# Mutating a minibinder against ribosomal protein bS6

The target was small ribosomal subunit protein bS6 from Spirochaetota.

Target sequence: MENTYEIIIIFNKKEELFKKNLEEIKKYLEKIQAHIVSEDDMGIKELAYEVKNNRDGHYYLINFTVSSLKIIELNNMIRLNEEIIRHLVVKN

Starting binder: QPPPNFKIELPDSPAGKELKDDLKKIKLKHEVTKDDVLKLIRKYPDLFIPDDGDGVIIGGITDEDVKYVVSLLN

Predicted structure:
């Protein structure tokens, strides 16, 4: 059964890391047969508190559909990436 | 009743105060909805910590989550 999710990702502000890790996430979404509905590049913003030695980050929003069985796999993939400052997945 | 799916960190920080101000404005207009909470999460994602810390709110925004968010104004 497919559900609609959104993910808010806070990438490192460095352009090279942002582009690299966004591409990795999009490739992984394709791998798990997710369908991207929309994307919002929210830009570089200050964090409310320091995370992984960062005071700001590049905020990005992706709305997608995917099998509910795959969402935990995606979460684990992102959790293992130390270059991603923070993420939050919410079912719609 | 089940616990909320997240905590809100730093309620007394500048970002936390902005979140509370936005919430007050919503409540003045209508009863706070699940969609309102989702919009707050999009605006202040670093303030919302999933309960187990794994980065996922699998079940979505619940009525208990809404009650928890509204309780920040008490």
């Amino acid at each position: 059964m497919e559900n609609t999710y959104e993910i808010i990702i806070i990438f490192n502000k460095k352009e090279e890391l942002f582009k690299k890790n966004l591409e990795e996430i999009k490739k992984y979404l394709e791998k798990i047969q997710a369908h991207i509905v929309s994307e919002d590049d929210m830009g570089i913003k200050e964090l409310a508190y320091e995370v992984k030695n960062n005071r700001d980050g590049h905020y990005y929003l992706i709305n997608f559909t995917v099998s509910s069985l795959k969402i935990i796999e995606l979460n684990n993939m992102i959790r293992l990436n130390e270059e991603i400052i923070r993420h939050l997945v919410v079912k719609n | 009743q089940p616990p909320p799916n997240f905590k809100i960190e730093l309620p007394d920080s500048p970002a936390g105060k902005e979140l509370k101000d936005d919430l007050k404005k919503i409540k003045l207009k209508h009863e706070v909805t699940k969609d309102d909470v989702l919009k707050l999460i999009r605006k202040y994602p670093d303030l919302f910590i999933p309960d187990d810390g794994d980065g996922v709110i699998i079940g979505g925004i619940t009525d208990e989550d809404v009650k928890y968010v509204v309780s920040l104004l008490n």

Every structure and outcome here reflects a prediction model's view of the interface, and none was measured in a laboratory.

## Step 1: Asp46→Glu/Val56→Arg

The binder's loop residue Asp46 hydrogen-bonded to target Ala48, Tyr49 and Tyr59, while Val56, on its third strand, lay against target Asn75 and Val89. Given Asp46→Glu/Val56→Arg, the variant was expected to surpass the starting design in binding, and it became the template for further mutations.

Glu46 kept the loop's hydrogen bonds, but the strand apparently slid by one residue. Arg56 met target His87 and took over Gly55's backbone pairing with target Val89, Ile57 moved onto target Asn75 and Val89, and Ile58 reached target Leu88. This new register may explain the gain, although neither mutation was tested alone.

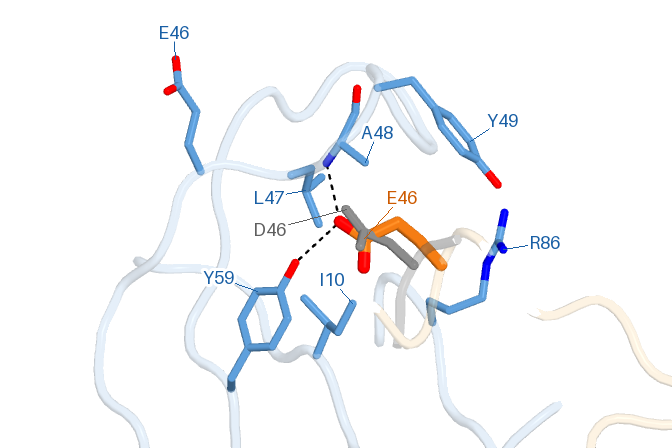
Asp46→Glu near target Ala48, Tyr49, Tyr59 and Arg86, with the old side chain gray, the new one orange and target residues blue. The close-ups each come from a single predicted structure, whose polar contacts are dashed; the discussion ignores those that don't recur across predictions.

## Step 2: Glu46→Pro/Ile57→Phe

Glu46 hydrogen-bonded to target Ala48, Tyr49, Tyr59 and Arg86, and Ile57 rested on target Asn75 and Val89. The prediction was that Glu46→Pro/Ile57→Phe strongly disfavored complex formation, so the template stood.

Pro46 touched target Ile10 but retained only the backbone hydrogen bond to target Tyr49. Phe57 reached target Tyr5 and Ile71 and left Asn75. Either the lost polar contacts or the ring's bulk could have been responsible.

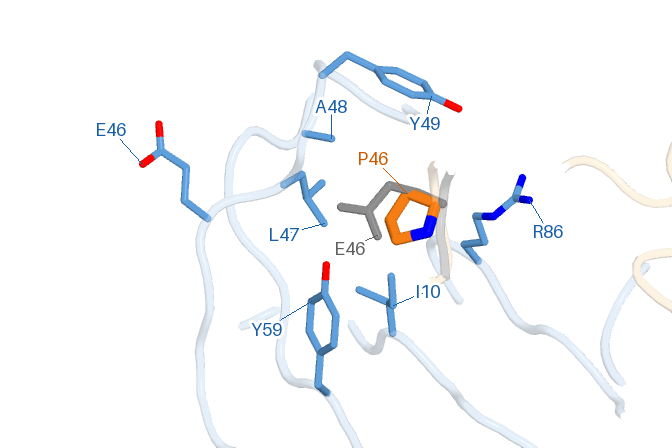
Glu46→Pro with target Ile10, Ala48, Tyr49, Tyr59 and Arg86.

## Step 3: Arg42→Glu/Ile58→Leu

Arg42, on the binder's second helix, formed a salt bridge with target Glu6. Ile58 covered target Leu88 and Val90 and paired with the backbone of target Val89 and Lys91. By the model's reckoning, the Arg42→Glu/Ile58→Leu variant was a much weaker binder than the template, and it was dropped.

It could not be placed reliably on the target. Repulsion between the new glutamate and target Glu6 was a plausible cause, though leucine may also have suited the strand less well.

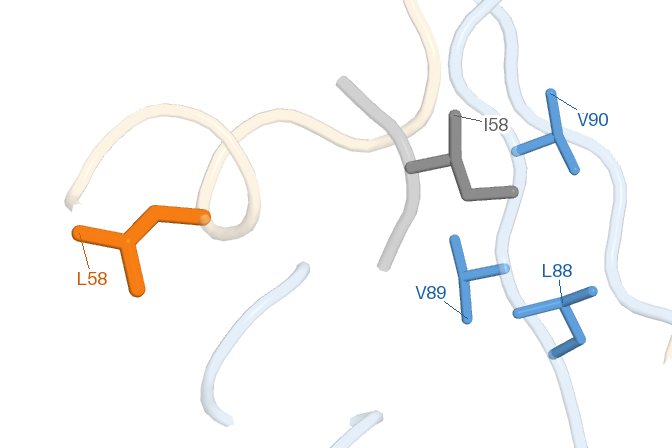
Ile58→Leu, overlaid on the template's pose, with target Leu88, Val89 and Val90.

## Step 4: Ile57→Ala

Ile57 sat against target Asn75 and Val89. Ile57→Ala left the binder's predicted hold far looser than the template's and was not kept.

Ala57 made a backbone hydrogen bond to target Lys91, but the side-chain packing was gone, and neighboring Arg56 lost its contacts with target His87 and Val89. The isoleucine therefore seemed to keep this stretch of strand seated, which a methyl group could not do.

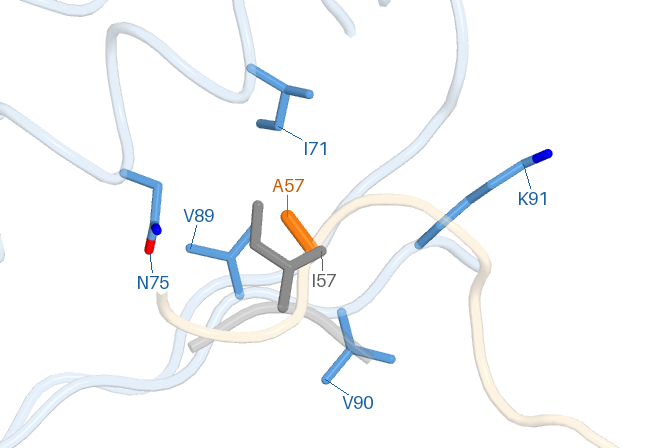
Ile57→Ala with target Ile71, Asn75, Val89 and Lys91.

## Step 5: Glu46→Asp/Asp52→Glu

Glu46 lay against target Ala48 and Tyr49, whereas the binder's loop residue Asp52 had no lasting contact with the target. Once Glu46→Asp/Asp52→Glu was introduced, the design became a tighter binder in the model. The new template carried Glu52 and Arg56, with the original Asp46 restored.

Asp46 kept most of the glutamate's contacts, and Glu52 still found no steady partner. Nearby, however, the backbone of Gly53 bonded to target Asn75, and Asp54 formed a salt bridge with target Arg79. A better-seated loop may have produced the gain, but neither mutation could be credited alone.

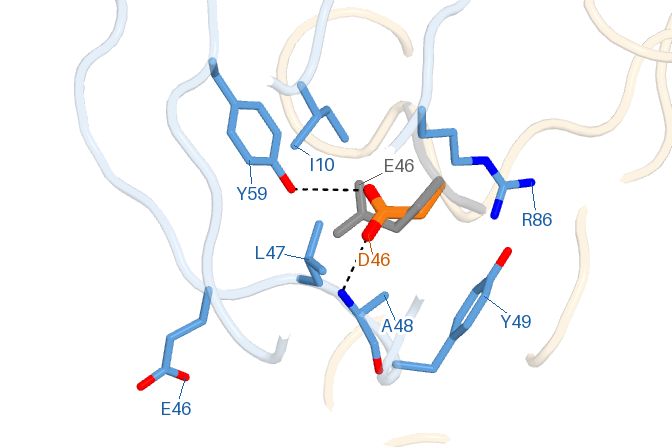
Glu46→Asp with target Ala48, Tyr49, Tyr59 and Arg86.

## Step 6: Ile41→Asn/Arg56→Thr

Ile41, on the second helix, only grazed target Ile8, Leu88 and Val90. Arg56 lay on target His87 and paired with target Val89. With Ile41→Asn/Arg56→Thr, the variant was expected to fall far short of the template in binding, and it was discarded.

Thr56 hydrogen-bonded to target Asn75 but gave up the backbone pairing, while Asn41 remained peripheral. The strand may have been unseated, or a polar residue at 41 may have disturbed the binder's own packing.

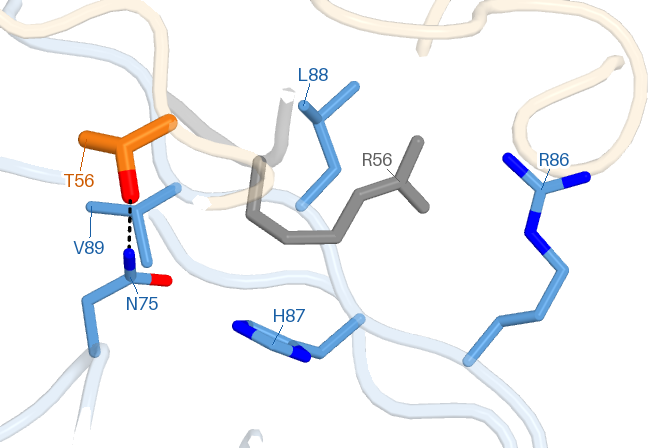
Arg56→Thr with target Asn75, Arg86, His87 and Val89.

## Step 7: Phe48→Leu/Asp54→Ser

Phe48, on the second strand, brushed target Leu88, and Asp54 made the salt bridge to target Arg79. Phe48→Leu/Asp54→Ser was predicted to disfavor complex formation severely, and the template was retained.

The model settled on no trustworthy arrangement of the complex. Serine could not supply the charge for the bridge, and the phenylalanine may have supported the binder's fold, but these effects could not be separated.

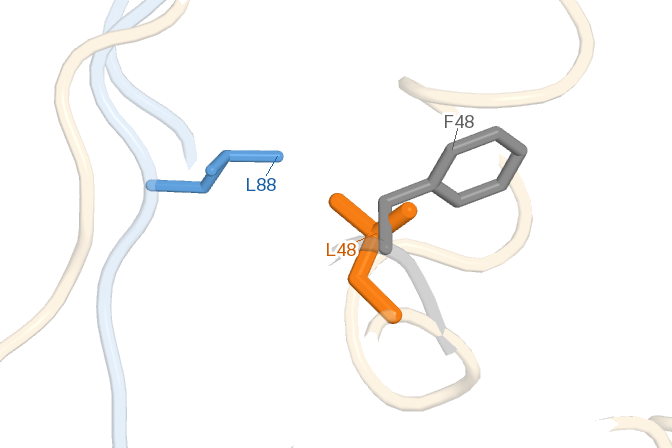
Phe48→Leu beside target Leu88.

## Step 8: Ile49→Ala/Gly60→Ala

Ile49, also on the second strand, made glancing contact with target Tyr49 and Arg86, as loop residue Gly60 did with target Lys91. The model judged the Ile49→Ala/Gly60→Ala variant a weaker binder than the template, so it was set aside.

Ala49 had no consistent target contact, and Ala60 stayed marginal. Binder Glu9 gained a salt bridge with target Arg86, while Gly53 lost its bond to target Asn75. These mixed changes did not clearly explain the decline.

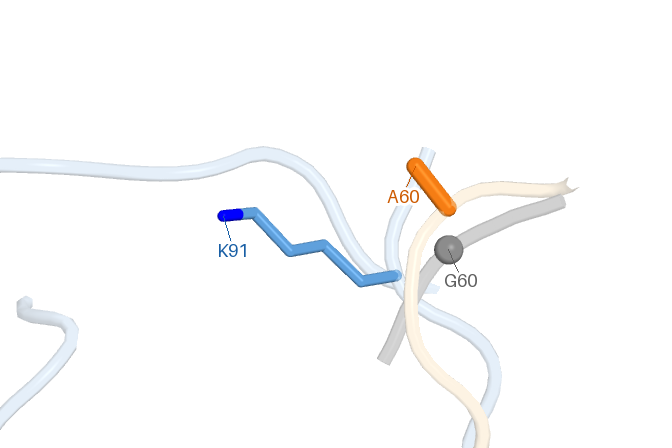
Gly60→Ala beside target Lys91.

## Step 9: Asp54→Tyr

Asp54 leaned on target Arg79 and paired with its charge. Asp54→Tyr left the computed grip on the target looser, and the template kept its aspartate.

Tyr54 lay against target Ile72 instead, and the bond from Gly53 to target Asn75 disappeared. The new hydrophobic contact apparently did not repay the loss of the loop's polar anchors.

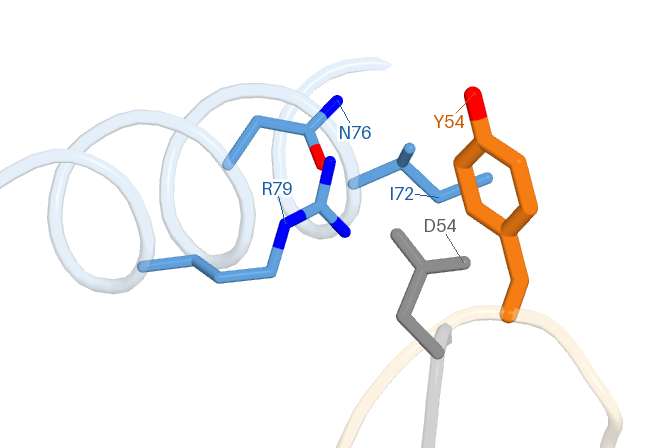
Asp54→Tyr with target Ile72, Asn76 and Arg79.

## Step 10: Leu38→Phe/Ile58→Val

Leu38, on the second helix, touched target Glu6 and Val90, and Ile58 spanned target Leu88 and Val90. Once Leu38→Phe/Ile58→Val was introduced, predicted binding became much weaker, and neither mutation was kept.

Val58 preserved the backbone pairing but no longer reached target Leu88, and Phe38 traded target Glu6 for Asn92. The shorter side chain may have underfilled this hydrophobic patch, or the larger one may have crowded it.

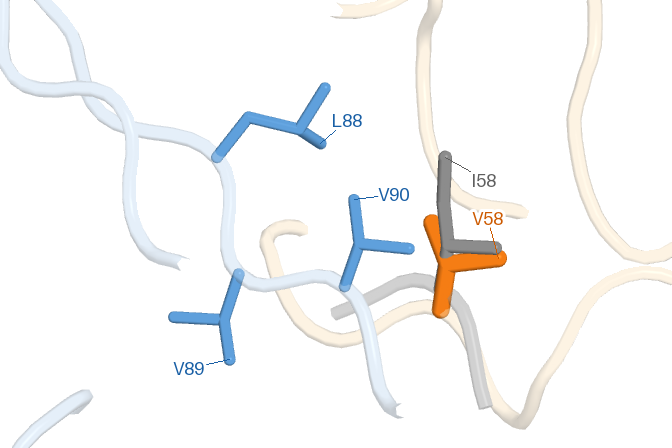
Ile58→Val with target Leu88, Val89 and Val90.

## Step 11: Leu47→Lys

The binder's loop residue Leu47 rested on target Ala48. Given Leu47→Lys, the variant was expected to bind far less well than the template and was rejected.

Lys47 still touched target Ala48, but target Tyr49 lost both its packing with binder Leu10 and its hydrogen bond with the backbone of binder Asp46. Leucine probably organized this corner of the binder in a way that a flexible, charged side chain could not.

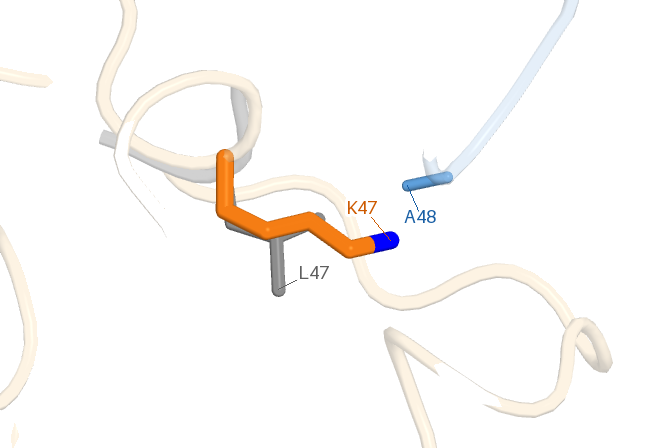
Leu47→Lys beside target Ala48.

## Step 12: Ile58→Ser/Gly60→Glu

Ile58 lay across target Leu88 and Val90, with Gly60 at the fringe of target Lys91. In the prediction, Ile58→Ser/Gly60→Glu heavily disfavored complex formation, leaving the template unchanged.

No dependable binding mode emerged. Serine lacks isoleucine's hydrophobic bulk and strong preference for strands, which suggested a cause, though a contribution from Glu60 could not be excluded.

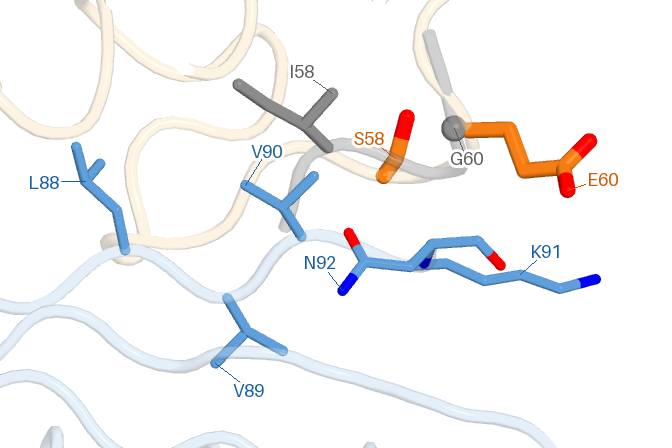
Ile58→Ser/Gly60→Glu along target Leu88 through Asn92.

## Step 13: Ile57→Leu

Ile57 contacted target Asn75 and Val89. By the model's reckoning, the Ile57→Leu variant bound more weakly than the template, so isoleucine stayed.

Leu57 kept target Val89 but exchanged Asn75 for Tyr5. The preceding binder loop also lost its hydrogen bond to target Asn75 and its salt bridge to target Arg79. Since the two side chains are isomers, shape seemed to matter here, perhaps through branching at the β-carbon.

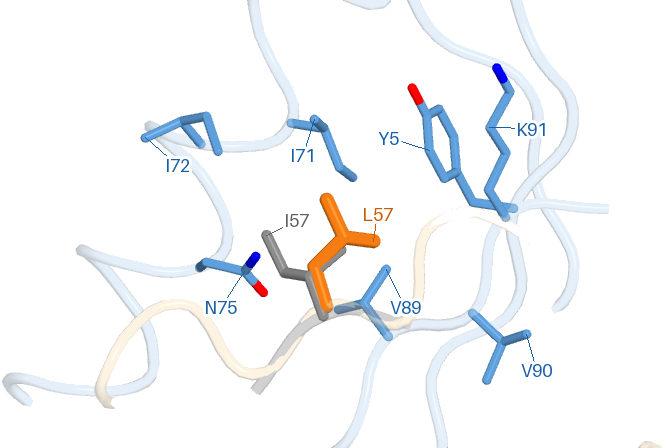
Ile57→Leu with target Tyr5, Ile71, Asn75 and Val89.

## Step 14: Gly53→Ala/Ile58→Phe

Gly53 bonded through its backbone to target Asn75, and Ile58 through its own to target Val89 and Lys91. Gly53→Ala/Ile58→Phe left the modelled hold much looser than the template's and was abandoned.

Phe58 touched target Val89 and Val90 but lost the backbone pairing. Ala53 had no steady partner, and Asp54 parted from target Arg79. The ring may have pried the strands apart, while the loop may have needed glycine's flexibility.

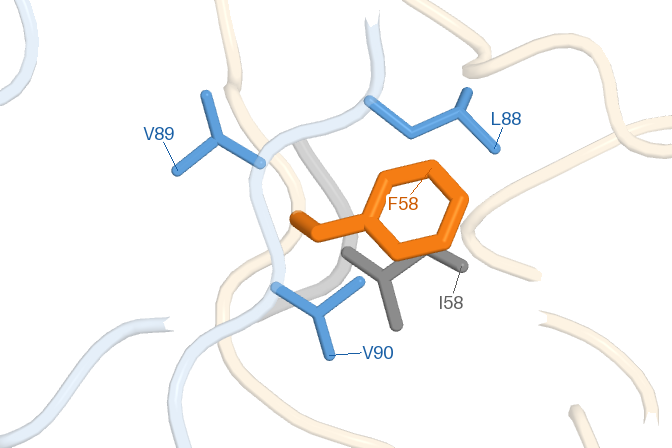
Ile58→Phe with target Leu88, Val89 and Val90.

## Step 15: Leu38→Glu/Pro50→Ile

Leu38 sat against target Glu6 and Val90, and Pro50, on the second strand, against target Leu88. With Leu38→Glu/Pro50→Ile in place, the design became a far weaker binder in the prediction and went no further.

Its position on the target was uncertain. A carboxylate between an acidic residue and a valine would probably be unfavorable, although replacing the proline could also have reshaped the strand.

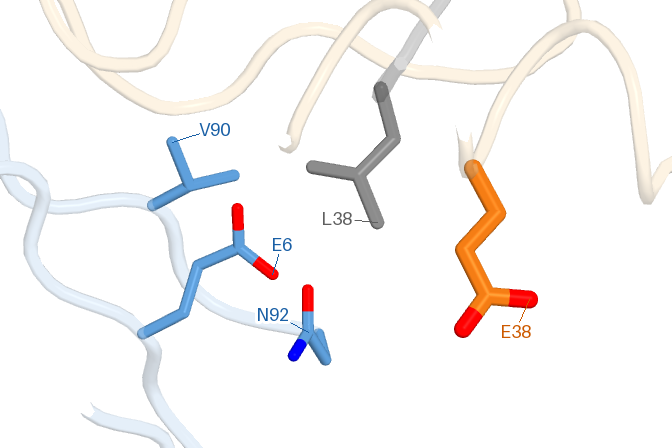
Leu38→Glu, overlaid on the template's pose, with target Glu6, Val90 and Asn92.

## Step 16: Arg56→Val/Ile58→Asp

Arg56 touched target His87, Ile58 touched target Leu88 and Val90, and both paired with the target's backbone. Given Arg56→Val/Ile58→Asp, binding was expected to fall far below that of the template, which was retained.

The strand slipped back toward its starting register, with Val56 on target Ile71, Asn75 and Val89, and Ile57 on target Leu88. Asp58 only skimmed target Tyr5 and Lys91. Valine may have favored the old register, and aspartate was probably unwelcome on the hydrophobic patch.

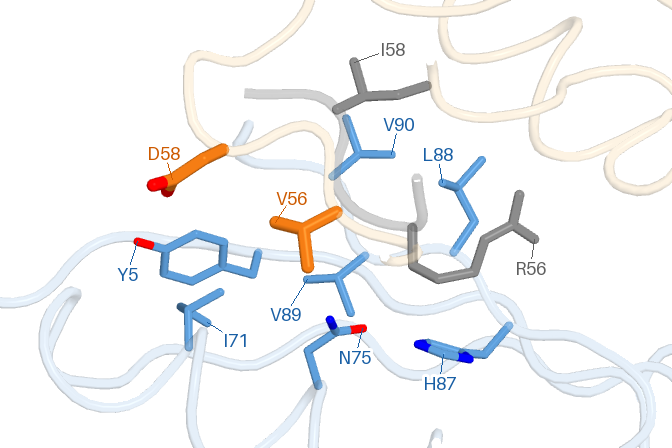
Arg56→Val/Ile58→Asp with target Tyr5, Ile71, Asn75 and His87 through Val90.

## Step 17: Arg56→His

Arg56 lay on target His87 and paired with target Val89, but sat close to the like charge of target Arg86. Arg56→His was predicted to favor complex formation, and the variant became the template.

His56 kept those contacts with His87 and Val89, added a hydrogen bond to the backbone of target His87, and rested against target Arg79. Binder Pro45 also gained a backbone bond to target Arg86. A compact, mostly neutral ring probably relieved the repulsion while preserving the register.

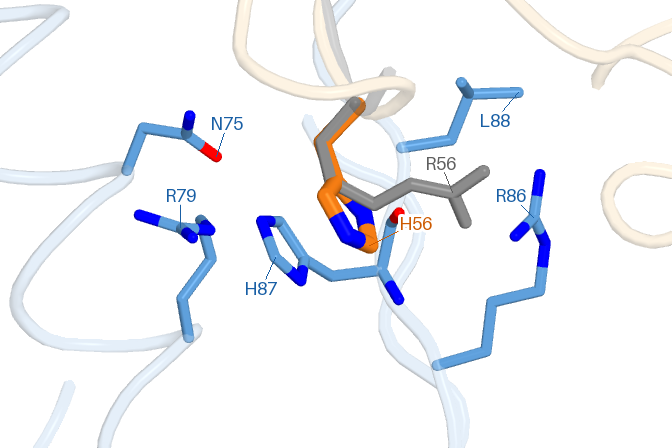
Arg56→His with target Asn75, Arg79, Arg86 and His87.

## Step 18: Pro45→Ile/Pro50→Tyr

Loop residue Pro45 nestled against target Ile8 and Tyr59 and bonded through its backbone to target Arg86, while Pro50 touched target Leu88. The model rated the Pro45→Ile/Pro50→Tyr variant a much weaker binder than the template, and both prolines stayed.

Ile45 additionally reached target Ile10 and Leu88 but lost its bond to Arg86. Tyr50 remained on target Leu88, and Gly53 let go of target Asn75. The wider packing perhaps failed to compensate for the prolines' rigidity.

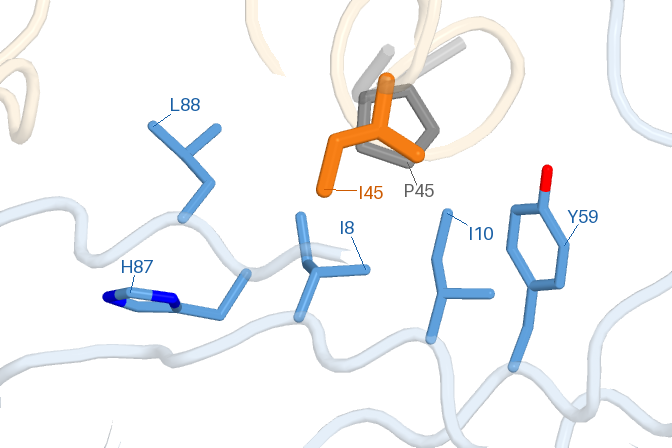
Pro45→Ile with target Ile8, Ile10, Tyr59 and Leu88.

## The final design and what the target wants

The best design came from step 17. It carried Asp52→Glu/Val56→His relative to the start and was predicted to bind far better, with a confidently modelled interface.

Final binder: QPPPNFKIELPDSPAGKELKDDLKKIKLKHEVTKDDVLKLIRKYPDLFIPDEGDGHIIGGITDEDVKYVVSLLN

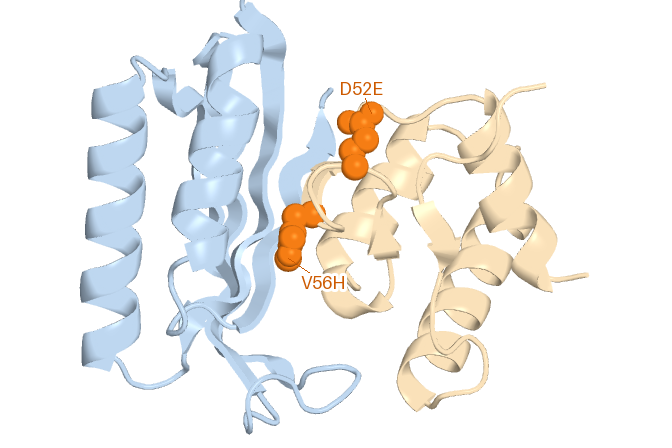
The final complex, with the target pale blue, the binder pale orange and side chains that differ from the start as orange spheres.

The predictions favored a binder strand paired with target Val89 and Lys91. Histidine did best at binder position 56, beside the target's arginines. Isoleucine at 57 outperformed both alanine and leucine. Isoleucine at 58 covered target Leu88 and Val90, and every variant replacing it fared far worse, though each carried a second mutation.

Around that strand, the model preferred Gly53 near target Asn75 and an acidic Asp54 facing target Arg79. The binder's helix offered hydrophobic Leu38 to target Val90 and basic Arg42 to target Glu6. Pro45, hydrogen-bonding Asp46 and nonpolar Leu47 held the patch around target Ala48, Tyr49 and Tyr59, while Pro50 met target Leu88. Of these surrounding positions, only 47 and 54 were tested singly.

The predictions argued against lysine at binder position 47 and against losing the acid at 54. More tentatively, they disfavored acids facing target Glu6, polar or bulky residues at 58, and replacing the interface prolines. Extra contact tended not to pay when it cost the backbone pairing or the loops' polar anchors.